Student: How does a binder grip a surface where aromatic side chains lie among acidic ones? The target is the YqgU-like 6-bladed beta-propeller domain-containing protein from Rossellomorea marisflavi.

Target: MWNKAAIAGGIIGMMAILSACTSSDGVKAPHKEPEKSIIAESLEEEGFVENVGWLTDSEILTVATKDETTRLYKYNIYTGSQKTIFETGSSYVTSSISPDKKSIYVQTSPGSYLATVTYIDPDGRSIFEQDIPSYDISFAWNEFSPGEMLLTSFAEDWSFEVSLVDINNKNVSNLDIDQPFVQWKSDDAVIFQDWPKEDIALNAPLMEESLLDGKRTMIAENLIHFNQFSDSLMTIKGTDEKGIFEYRFLSPEGDEQSTFTQSLLSRYSDWLVPYYDMIEGKGRFLTFAANGKGAADTDTDGFSLKEWDIFSGKEKVLFTDLPLEPLTCAPKGNACLYGNQLEKVISLVNRNIIHLLSVKGAQL

Starting minibinder: GAQEKLEELQEKLLEVAEDIGNLEETKERTKEIVELLAENPDDKDINKEAFKFFFDDLGPSVFLFAANLVQELS

Folding the sequences together gives this model.
């Protein structure tokens, strides 16, 4: 359904690739330090559940289960250091790291119709915990106020409630929103697609609603997907050609930053939007692009991973033959976690893939 | 009744599948899930399995339409 958006905040643009190495004459060609080596096959496969995301440019959050105890720990991909920050005897469901890296959401399921949501800091100190009767939960961190989260809980009759979680005040309050997949537009406004209730549609308009006065306005039409990043709103909508879609990036003021088009494979009841991530503050949008056309279940052409600079409109193909699997990138943008359990690292600097789990030799 | 509403769901899904594509495996699984719901309206385990399938494997519009029908059955 909806995947968690990867999150980062802030804008820093200073990077010196000095032109063309005006060697020896003043500014020498940049001294290239040896790239740190990511440690391959150092995570124990037994008990491994998943990697969650990046706490820093070098530390990731790893989840493993042993003897019915699940632990969350920091793992440094360059040194192999591990530090446990959280343990639970409850059944683990998922985790997420806040945009400012100061909070970690942990969801456990102590019963078939119960979620426990726990917020901890990166040192493992509990901030807030709440039991929520539900079949499942969908959520969105506030990119603009990272101590806040939109949380949608789904009931046994498949109805839902949208709530505002204020982590620092330890408060959960209901919002009067009649769509379940909601994101933040600003610190006082939300956005969601207005899907019909009595019909099935392949696209819907994007609505913005003020939390101050409840005013709701349409800000885009005919979208199949959207995602609000810190400095950019991404929208995806159909073109005049079936199976070809326009990705559009809008500034906070609503001005178009850039667009590109690509083919999407079809699924049974919707279009397959490939996994993506934004390296926040740098305008580097990574996404998979299908190499073929047609239905996803019969596709044999695989996917390319590409990077789109949302400001310059330049595309860079990073890999040409990868399985479609989730990714989430480090804040600096030198590497991304990749895989269905984020068990691999793509080095964007070296253009290679490192397997983190201790596994048997490759089979071809 | 319940059977009638679940037949409406299946008809709408077939219309959408014809418009965009066809995943025969997902189509068959969808039919199986809908039939289990219809035959077992009070079974909470079947209900949760159906919820997860619609929530995880089908698009948001299909999920919301199905959720409306499920709420009308209860």
């Amino acid at each position: 359904m909806w995947n968690k958006a990867a999150i980062a905040g802030g804008i820093i643009g200073m990077m010196a690739i000095l032109s063309a190495c005006t060697s020896s004459d003043g500014v020498k060609a940049p001294h290239k330090e040896p790239e740190k080596s990511i440690i391959a096959e150092s995570l124990e496969e037994e008990g491994f559940v998943e990697n969650v995301g990046w706490l820093t440019d070098s530390e990731i959050l790893t989840v493993a289960t042993k003897d019915e105890t699940t632990r969350l720990y920091k793992y440094n991909i360059y040194t192999g250091s591990q530090k446990t920050i959280f343990e639970t005897g409850s059944s683990y469901v998922t985790s997420s790291i806040s945009p400012d890296k100061k909070s970690i959401y942990v969801q456990t399921s102590p019963g078939s119709y119960l979620a426990t949501v726990t917020y901890i800091d990166p040192d493992g100190r509990s901030i807030f915990e709440q039991d929520i009767p539900s079949y499942d939960i969908s959520f969105a961190w506030n990119e603009f106020s990272p101590g806040e989260m939109l949380l949608t809980s789904f009931a046994e009759d498949w109805s839902f409630e949208v709530s505002l979680v204020d982590i620092n005040n330890k408060n959960v309050s209901n919002l009067d929103i009649d769509q379940p997949f909601v994101q933040w537009k600003s610190d006082d406004a939300v956005i969601f697609q207005d899907w019909p209730k009595e019909d099935i549609a392949l696209n819907a308009p994007l609505m913005e609603e003020s939390l101050l006065d409840g005013k709701r306005t349409m800000i885009a039409e005919n979208l199949i997907h959207f995602n609000q990043f810190s400095d950019s709103l991404m929208t995806i909508k159909g073109t005049d050609e079936k199976g070809i879609f326009e990705y559009r990036f809008l500034s906070p003021e609503g001005d178009e930053q850039s667009t590109f088009t690509q083919s999407l494979l079809s699924r049974y009841s919707d279009w397959l939007v490939p996994y993506y991530d934004m390296i926040e503050g740098k305008g580097r949008f990574l996404t998979f692009a299908a190499n073929g056309k047609g239905a996803a279940d019969t596709d044999t052409d695989g996917f390319s991973l590409k990077e789109w600079d949302i400001f310059s409109g330049k595309e860079k193909v990073l890999f040409t033959d990868l399985p479609l699997e989730p990714l989430t990138c480090a804040p600096k943008g030198n590497a991304c976690l990749y895989g269905n359990q984020l068990e691999k690292v793509i080095s964007l600097v070296n253009r290679n893939i490192i397997h983190l789990l201790s596994v048997k030799g490759a089979q071809l | 009744g319940a059977q009638e509403k679940l037949e409406e769901l299946q008809e709408k899904l077939l219309e959408v599948a014809e418009d965009i594509g066809n995943l025969e495996e997902t189509k068959e699984r969808t039919k199986e899930i809908v039939e289990l719901l219809a035959e077992n309206p009070d079974d909470k385990d079947i209900n949760k399995e159906a919820f997860k399938f619609f929530f995880d494997d089908l698009g948001p519009s299909v999920f919301l339409f199905a959720a409306n029908l499920v709420q009308e059955l209860s």

Tutor: It must cover the rings while leaving the charges hydrated or paired. Every structure and binding effect we discuss is computed, not measured. The binder has 74 residues, so any higher number belongs to the target.

Student: The first round swaps leucine 58 to methionine and glycine 59 to serine. In this loop, Leu58 rests on target Tyr268, and Gly59 grazes Ser269 and Asp270. What happens?

Tutor: The pair is computed to be favorable and becomes the working design. Met58 keeps Tyr268, Ser59 settles against Asp270, and binder Leu13 and Asn22 gain hydrogen bonds to that target loop. A closer fit there may explain it, though neither swap can be credited alone.

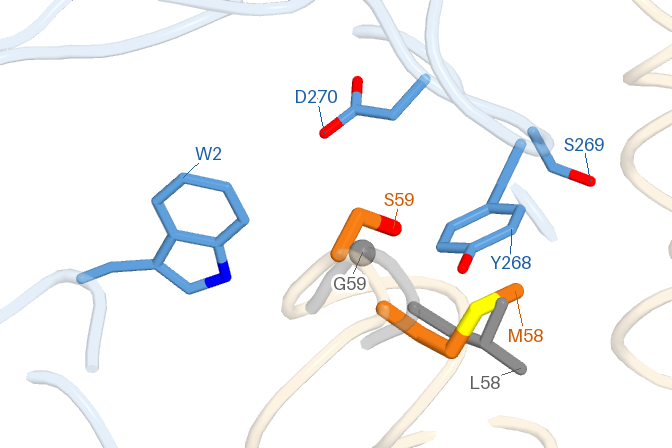
Leucine 58 to methionine and glycine 59 to serine near Tyr268 and Asp270, with old side chains gray, new ones orange and target residues blue. Dashes in these pictures mark polar contacts in a single prediction; a bond that most other predictions lack is treated as absent in the text.

Student: What about leucine 13 to alanine and glutamate 25 to alanine? Leu13, in helix 1, meets Ile200 and Ser269; Glu25, in helix 2, meets Tyr268 and the like-charged Asp297.

Tutor: The modelled interaction gets much weaker. Ala13 hardly reaches its partners, and Ala25 keeps only Asp297. Lost packing probably outweighs any relief from repulsion.

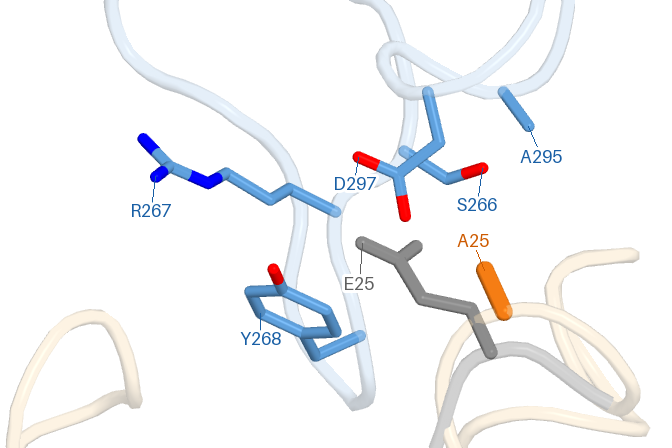
Glutamate 25 to alanine, near target Tyr268 and Asp297.

Student: And leucine 13 to phenylalanine with valine 62 to arginine, the latter in helix 4? Both old residues touch Ile200.

Tutor: That is predicted to bind far worse. Both replacements keep Ile200, and Arg62 hydrogen-bonds to the backbones of Ala201 and Ser269, but binder Asn47 loses its bonds to Tyr135 and Trp158. Crowding or a partly buried charge may be responsible.

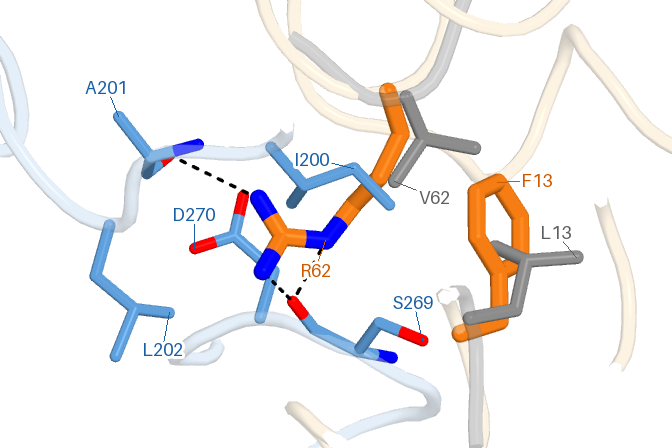
Valine 62 to arginine and leucine 13 to phenylalanine, around target Ile200 and Ser269.

Student: Next come valine 16 to alanine and phenylalanine 55 to lysine. Val16, in helix 1, touches Ile200, Leu202 and Ser269; Phe55, in helix 3, lies against Asp136, Phe154 and Phe181.

Tutor: These are computed to be unfavorable. Lys55 forms a salt bridge with Asp136, while Ala16 retains only Ser269. The bridge apparently cannot repay the loss of hydrophobic surface.

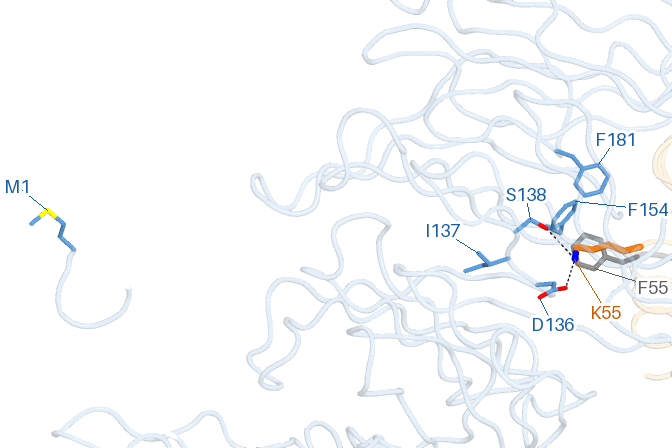
Phenylalanine 55 to lysine, among target Asp136, Phe154 and Phe181.

Student: How do asparagine 22 to histidine and glutamine 71 to valine fare? Loop residue Asn22 lies along Ser266 to Tyr268, hydrogen-bonding to the latter's backbone. Gln71, in helix 4, touches Asp157 and Ser159.

Tutor: Together they are predicted to be deleterious. His22 touches Tyr268 without the hydrogen bond, and Val71 loses Asp157. The amides may suit these polar edges better.

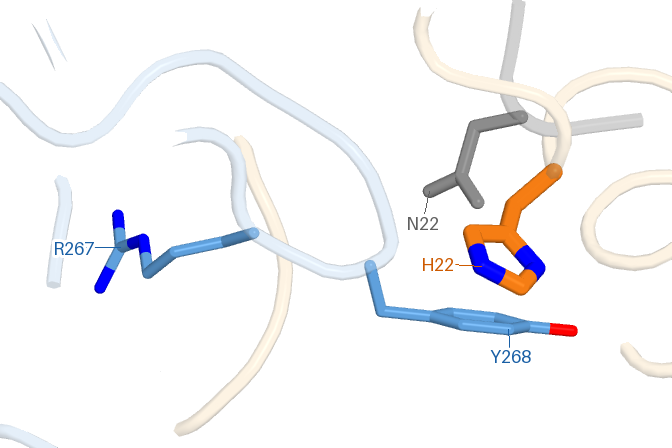
Asparagine 22 to histidine near target Arg267 and Tyr268, with the old binder overlaid on the new pose.

Student: Now serine 59 to methionine and alanine 67 to glutamate. Ser59 adjoins Asp270, and Ala67, in helix 4, sits on Trp158.

Tutor: The modelled interaction gets weaker. Met59 reaches Trp195 and Leu202, and Glu67 adds Ser159, but the hydrogen bonds from Leu13 and Asn22 disappear. Methionine may displace the target loop, or glutamate may pay for shedding water beside tryptophan.

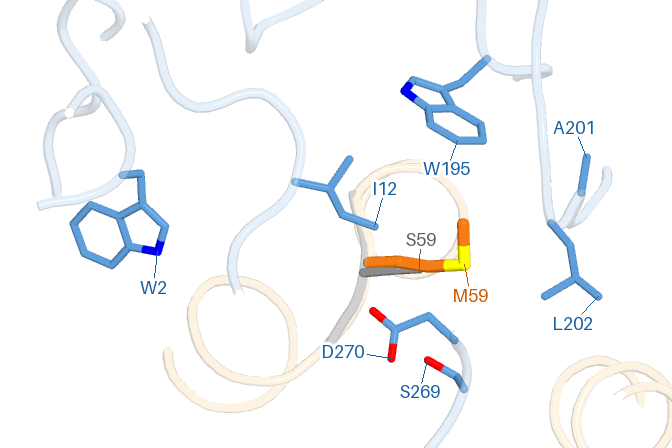
Serine 59 to methionine, near target Trp195, Leu202 and Asp270.

Student: What of lysine 48 to phenylalanine and leucine 64 to tryptophan? Lys48, in helix 3, leans on Tyr135 and bonds to the Ser112 backbone. Leu64, in helix 4, covers Pro180 and Trp195.

Tutor: This round is computed to be strongly unfavorable. Phe48 adds Glu156 and Trp158 but lacks the Ser112 bond, and Trp64 adds Phe160 and Lys197. Asn47 again loses its two bonds, suggesting that bulk disturbs this polar network.

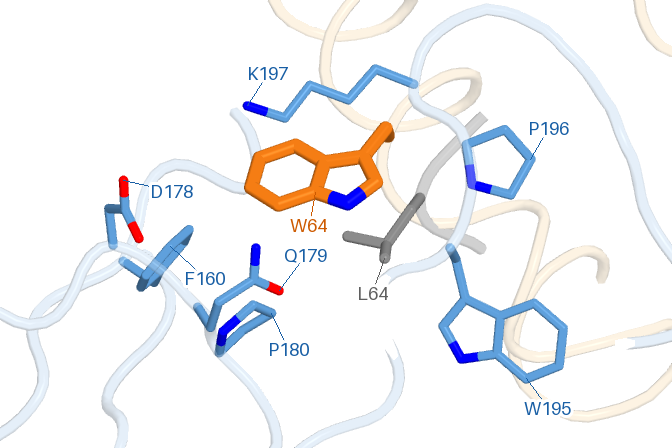
Leucine 64 to tryptophan, among target Phe160, Pro180 and Trp195.

Student: Suppose it is leucine 64 to tyrosine, with alanine 17 to serine? Ala17, in helix 1, only brushes Tyr268 and Ser269.

Tutor: The variant is predicted to bind worse. Tyr64 and Ser17 hydrogen-bond to the backbones of Asp178 and Tyr268, respectively, while Leu13 and Asn22 lose their bonds. The new bonds may merely replace ones to water.

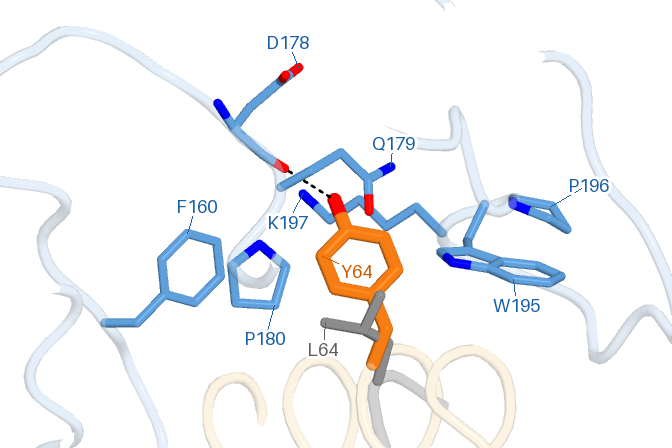
Leucine 64 to tyrosine, near target Asp178, Pro180 and Trp195.

Student: And lysine 12 to arginine with glutamate 25 to methionine? Lys12, in helix 1, pairs with Asp199 and touches Ile200; Glu25 still adjoins Tyr268 and Asp297.

Tutor: The combination is predicted to be deleterious. Arg12 keeps the salt bridge and adds a bond to the Ile200 backbone. Met25 trades Tyr268 for Thr298, and Asn22 also stops packing against Tyr268, so uncovering that ring may be the cost.

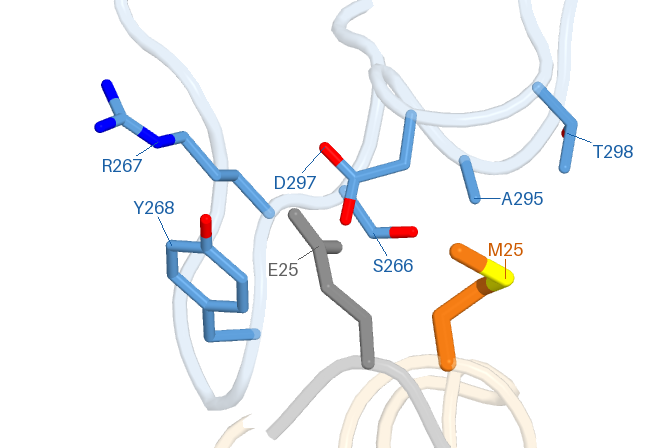
Glutamate 25 to methionine, near target Tyr268, Asp297 and Thr298.

Student: Then glutamate 25 to isoleucine and asparagine 68 to glutamate? Asn68, in helix 4, just skims Lys197 and Glu198.

Tutor: Here the modelled interaction gets far weaker. Ile25 touches only Asp297, and Glu68 forms no salt bridge with Lys197. Each replacement of Glu25 gives up Tyr268, which may matter, though each comes with another swap.

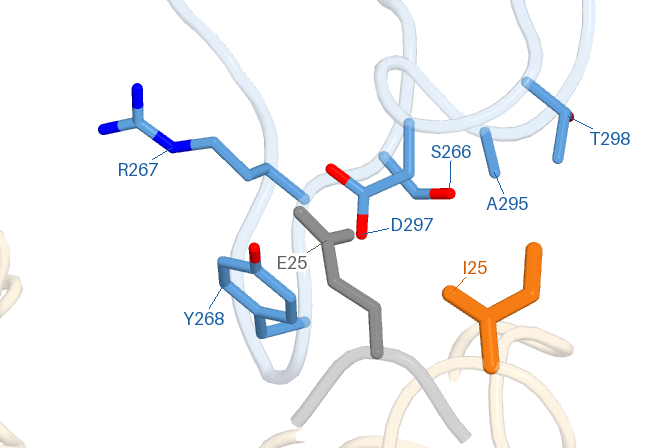
Glutamate 25 to isoleucine, near target Tyr268 and Asp297.

Student: What follows from glycine 21 to valine and asparagine 22 to serine? Gly21 lightly touches Ser266 and Ala295, and its loop neighbor Asn22 bonds to Tyr268.

Tutor: They are predicted to be strongly deleterious. Neither new residue holds a lasting contact, the binder shifts, and Lys12 loses Asp199. Perhaps the loop needs glycine's flexibility, asparagine's reach, or both.

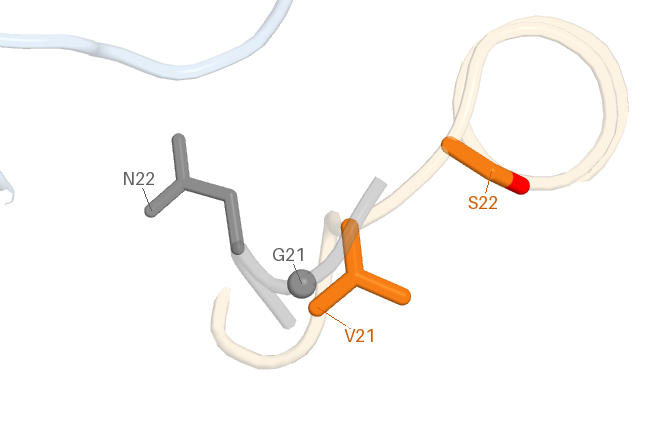
Glycine 21 to valine and asparagine 22 to serine, with the old binder overlaid on the new pose.

Student: How about asparagine 47 to histidine and serine 59 to glycine? Asn47, in helix 3, hydrogen-bonds to Tyr135 and Trp158, while Ser59 touches Asp270.

Tutor: That design is predicted to bind much worse. His47 bonds to Tyr135 but only rests on Trp158. Gly59 makes a backbone bond to Asp270, yet Leu13 and Asn22 lose their hydrogen bonds. Two separate anchors probably loosen together.

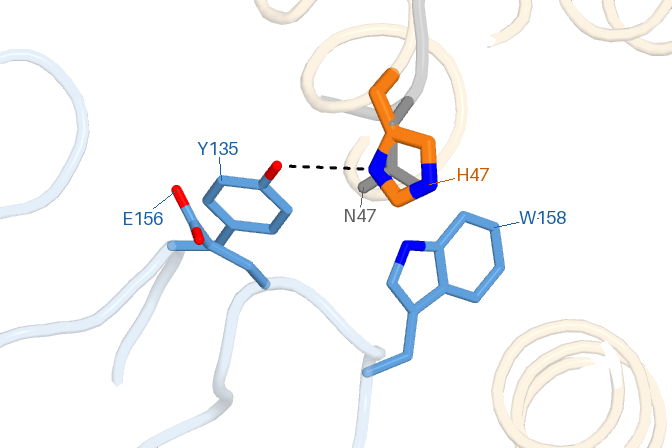
Asparagine 47 to histidine, beside target Tyr135, Glu156 and Trp158.

Student: Consider isoleucine 20 to proline and threonine 26 to isoleucine. Loop residue Ile20 touches Leu202, Ser266 and Ser269 through Trp271. Thr26, in helix 2, lies against Tyr268 and bonds to its backbone.

Tutor: The modelled interaction gets stronger, and this becomes the working design. Pro20 keeps every partner but Leu202, while Ile26 moves onto Ile200 and Ser269. Binder Leu14 and Ala17 now cover Tyr268, and Ala17 bonds backbone to backbone with Ser269, although Lys12 loses Asp199. A stiffer loop and a more hydrophobic helix face may together favor this rearrangement.

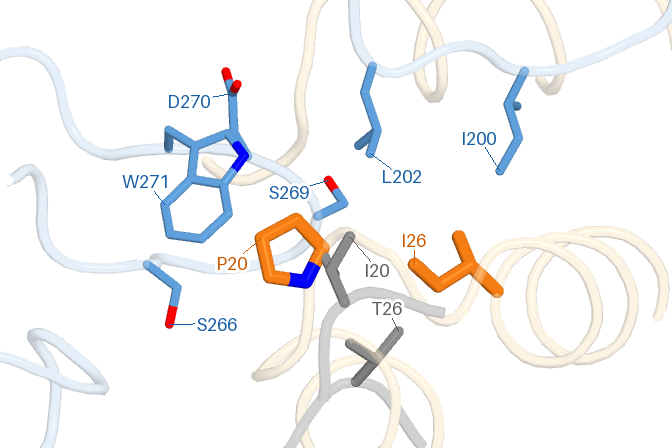
Isoleucine 20 to proline and threonine 26 to isoleucine near target Ile200, Ser269 and Trp271, with the old binder overlaid on the new pose.

Student: And leucine 37 to phenylalanine with glutamine 71 to methionine? Leu37, in helix 2, touches Trp158; Gln71 meets Asp157 and Ser159.

Tutor: The swaps are computed to be unfavorable. Both new residues touch Trp158, but Met71 gives up Asp157, and Asn47 loses a bond to the Glu156 backbone. The space around Trp158 may already be full.

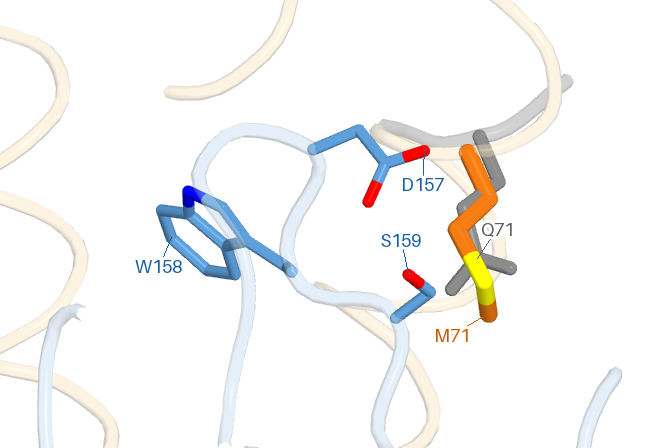
Glutamine 71 to methionine, beside target Asp157, Trp158 and Ser159.

Student: Which design comes out best?

Tutor: The one carrying Pro20, Ile26, Met58 and Ser59, which is predicted to bind far better than the start, with a confidently modelled interface.

Final design: GAQEKLEELQEKLLEVAEDPGNLEEIKERTKEIVELLAENPDDKDINKEAFKFFFDDMSPSVFLFAANLVQELS

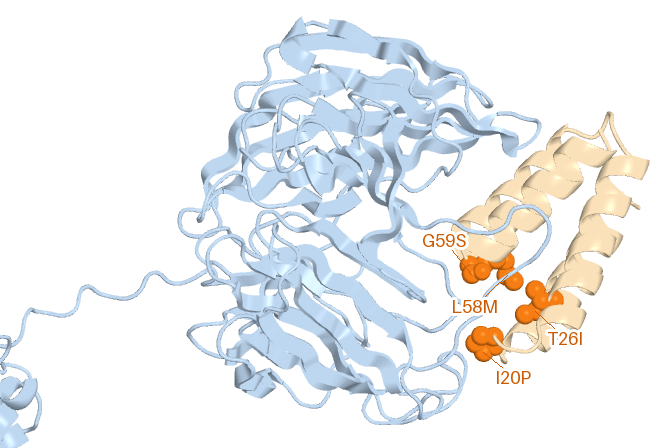
The final complex, with the target pale blue, the binder pale orange and the changed side chains as orange spheres.

Student: So what does this target want from a binder?

Tutor: The predictions favor a hydrophobic center: binder Phe51, Phe54, Phe55 and Phe63 over target Phe154, Trp158 and Phe181, with Pro60 and Leu64 on Trp195 and a small Ala67 on Trp158. Several of these are never varied, so their roles are inferred from contacts. At the rim, the favored design has Asn47 and Lys48 supplying hydrogen bonds, and lysines 27, 44 and 52 pairing with target acids. Along the Tyr268 loop and Ile200, the predictions prefer rigid Pro20 with nonpolar Ile26, and flexible Met58 with small Ser59.

They disfavor new charges on hydrophobic patches, bigger rings at position 64, trimming the side chains on Ile200, and disturbing Asn47. Since every swap comes paired, each lesson is tentative, but extra contacts often fail to pay when existing hydrogen bonds are lost.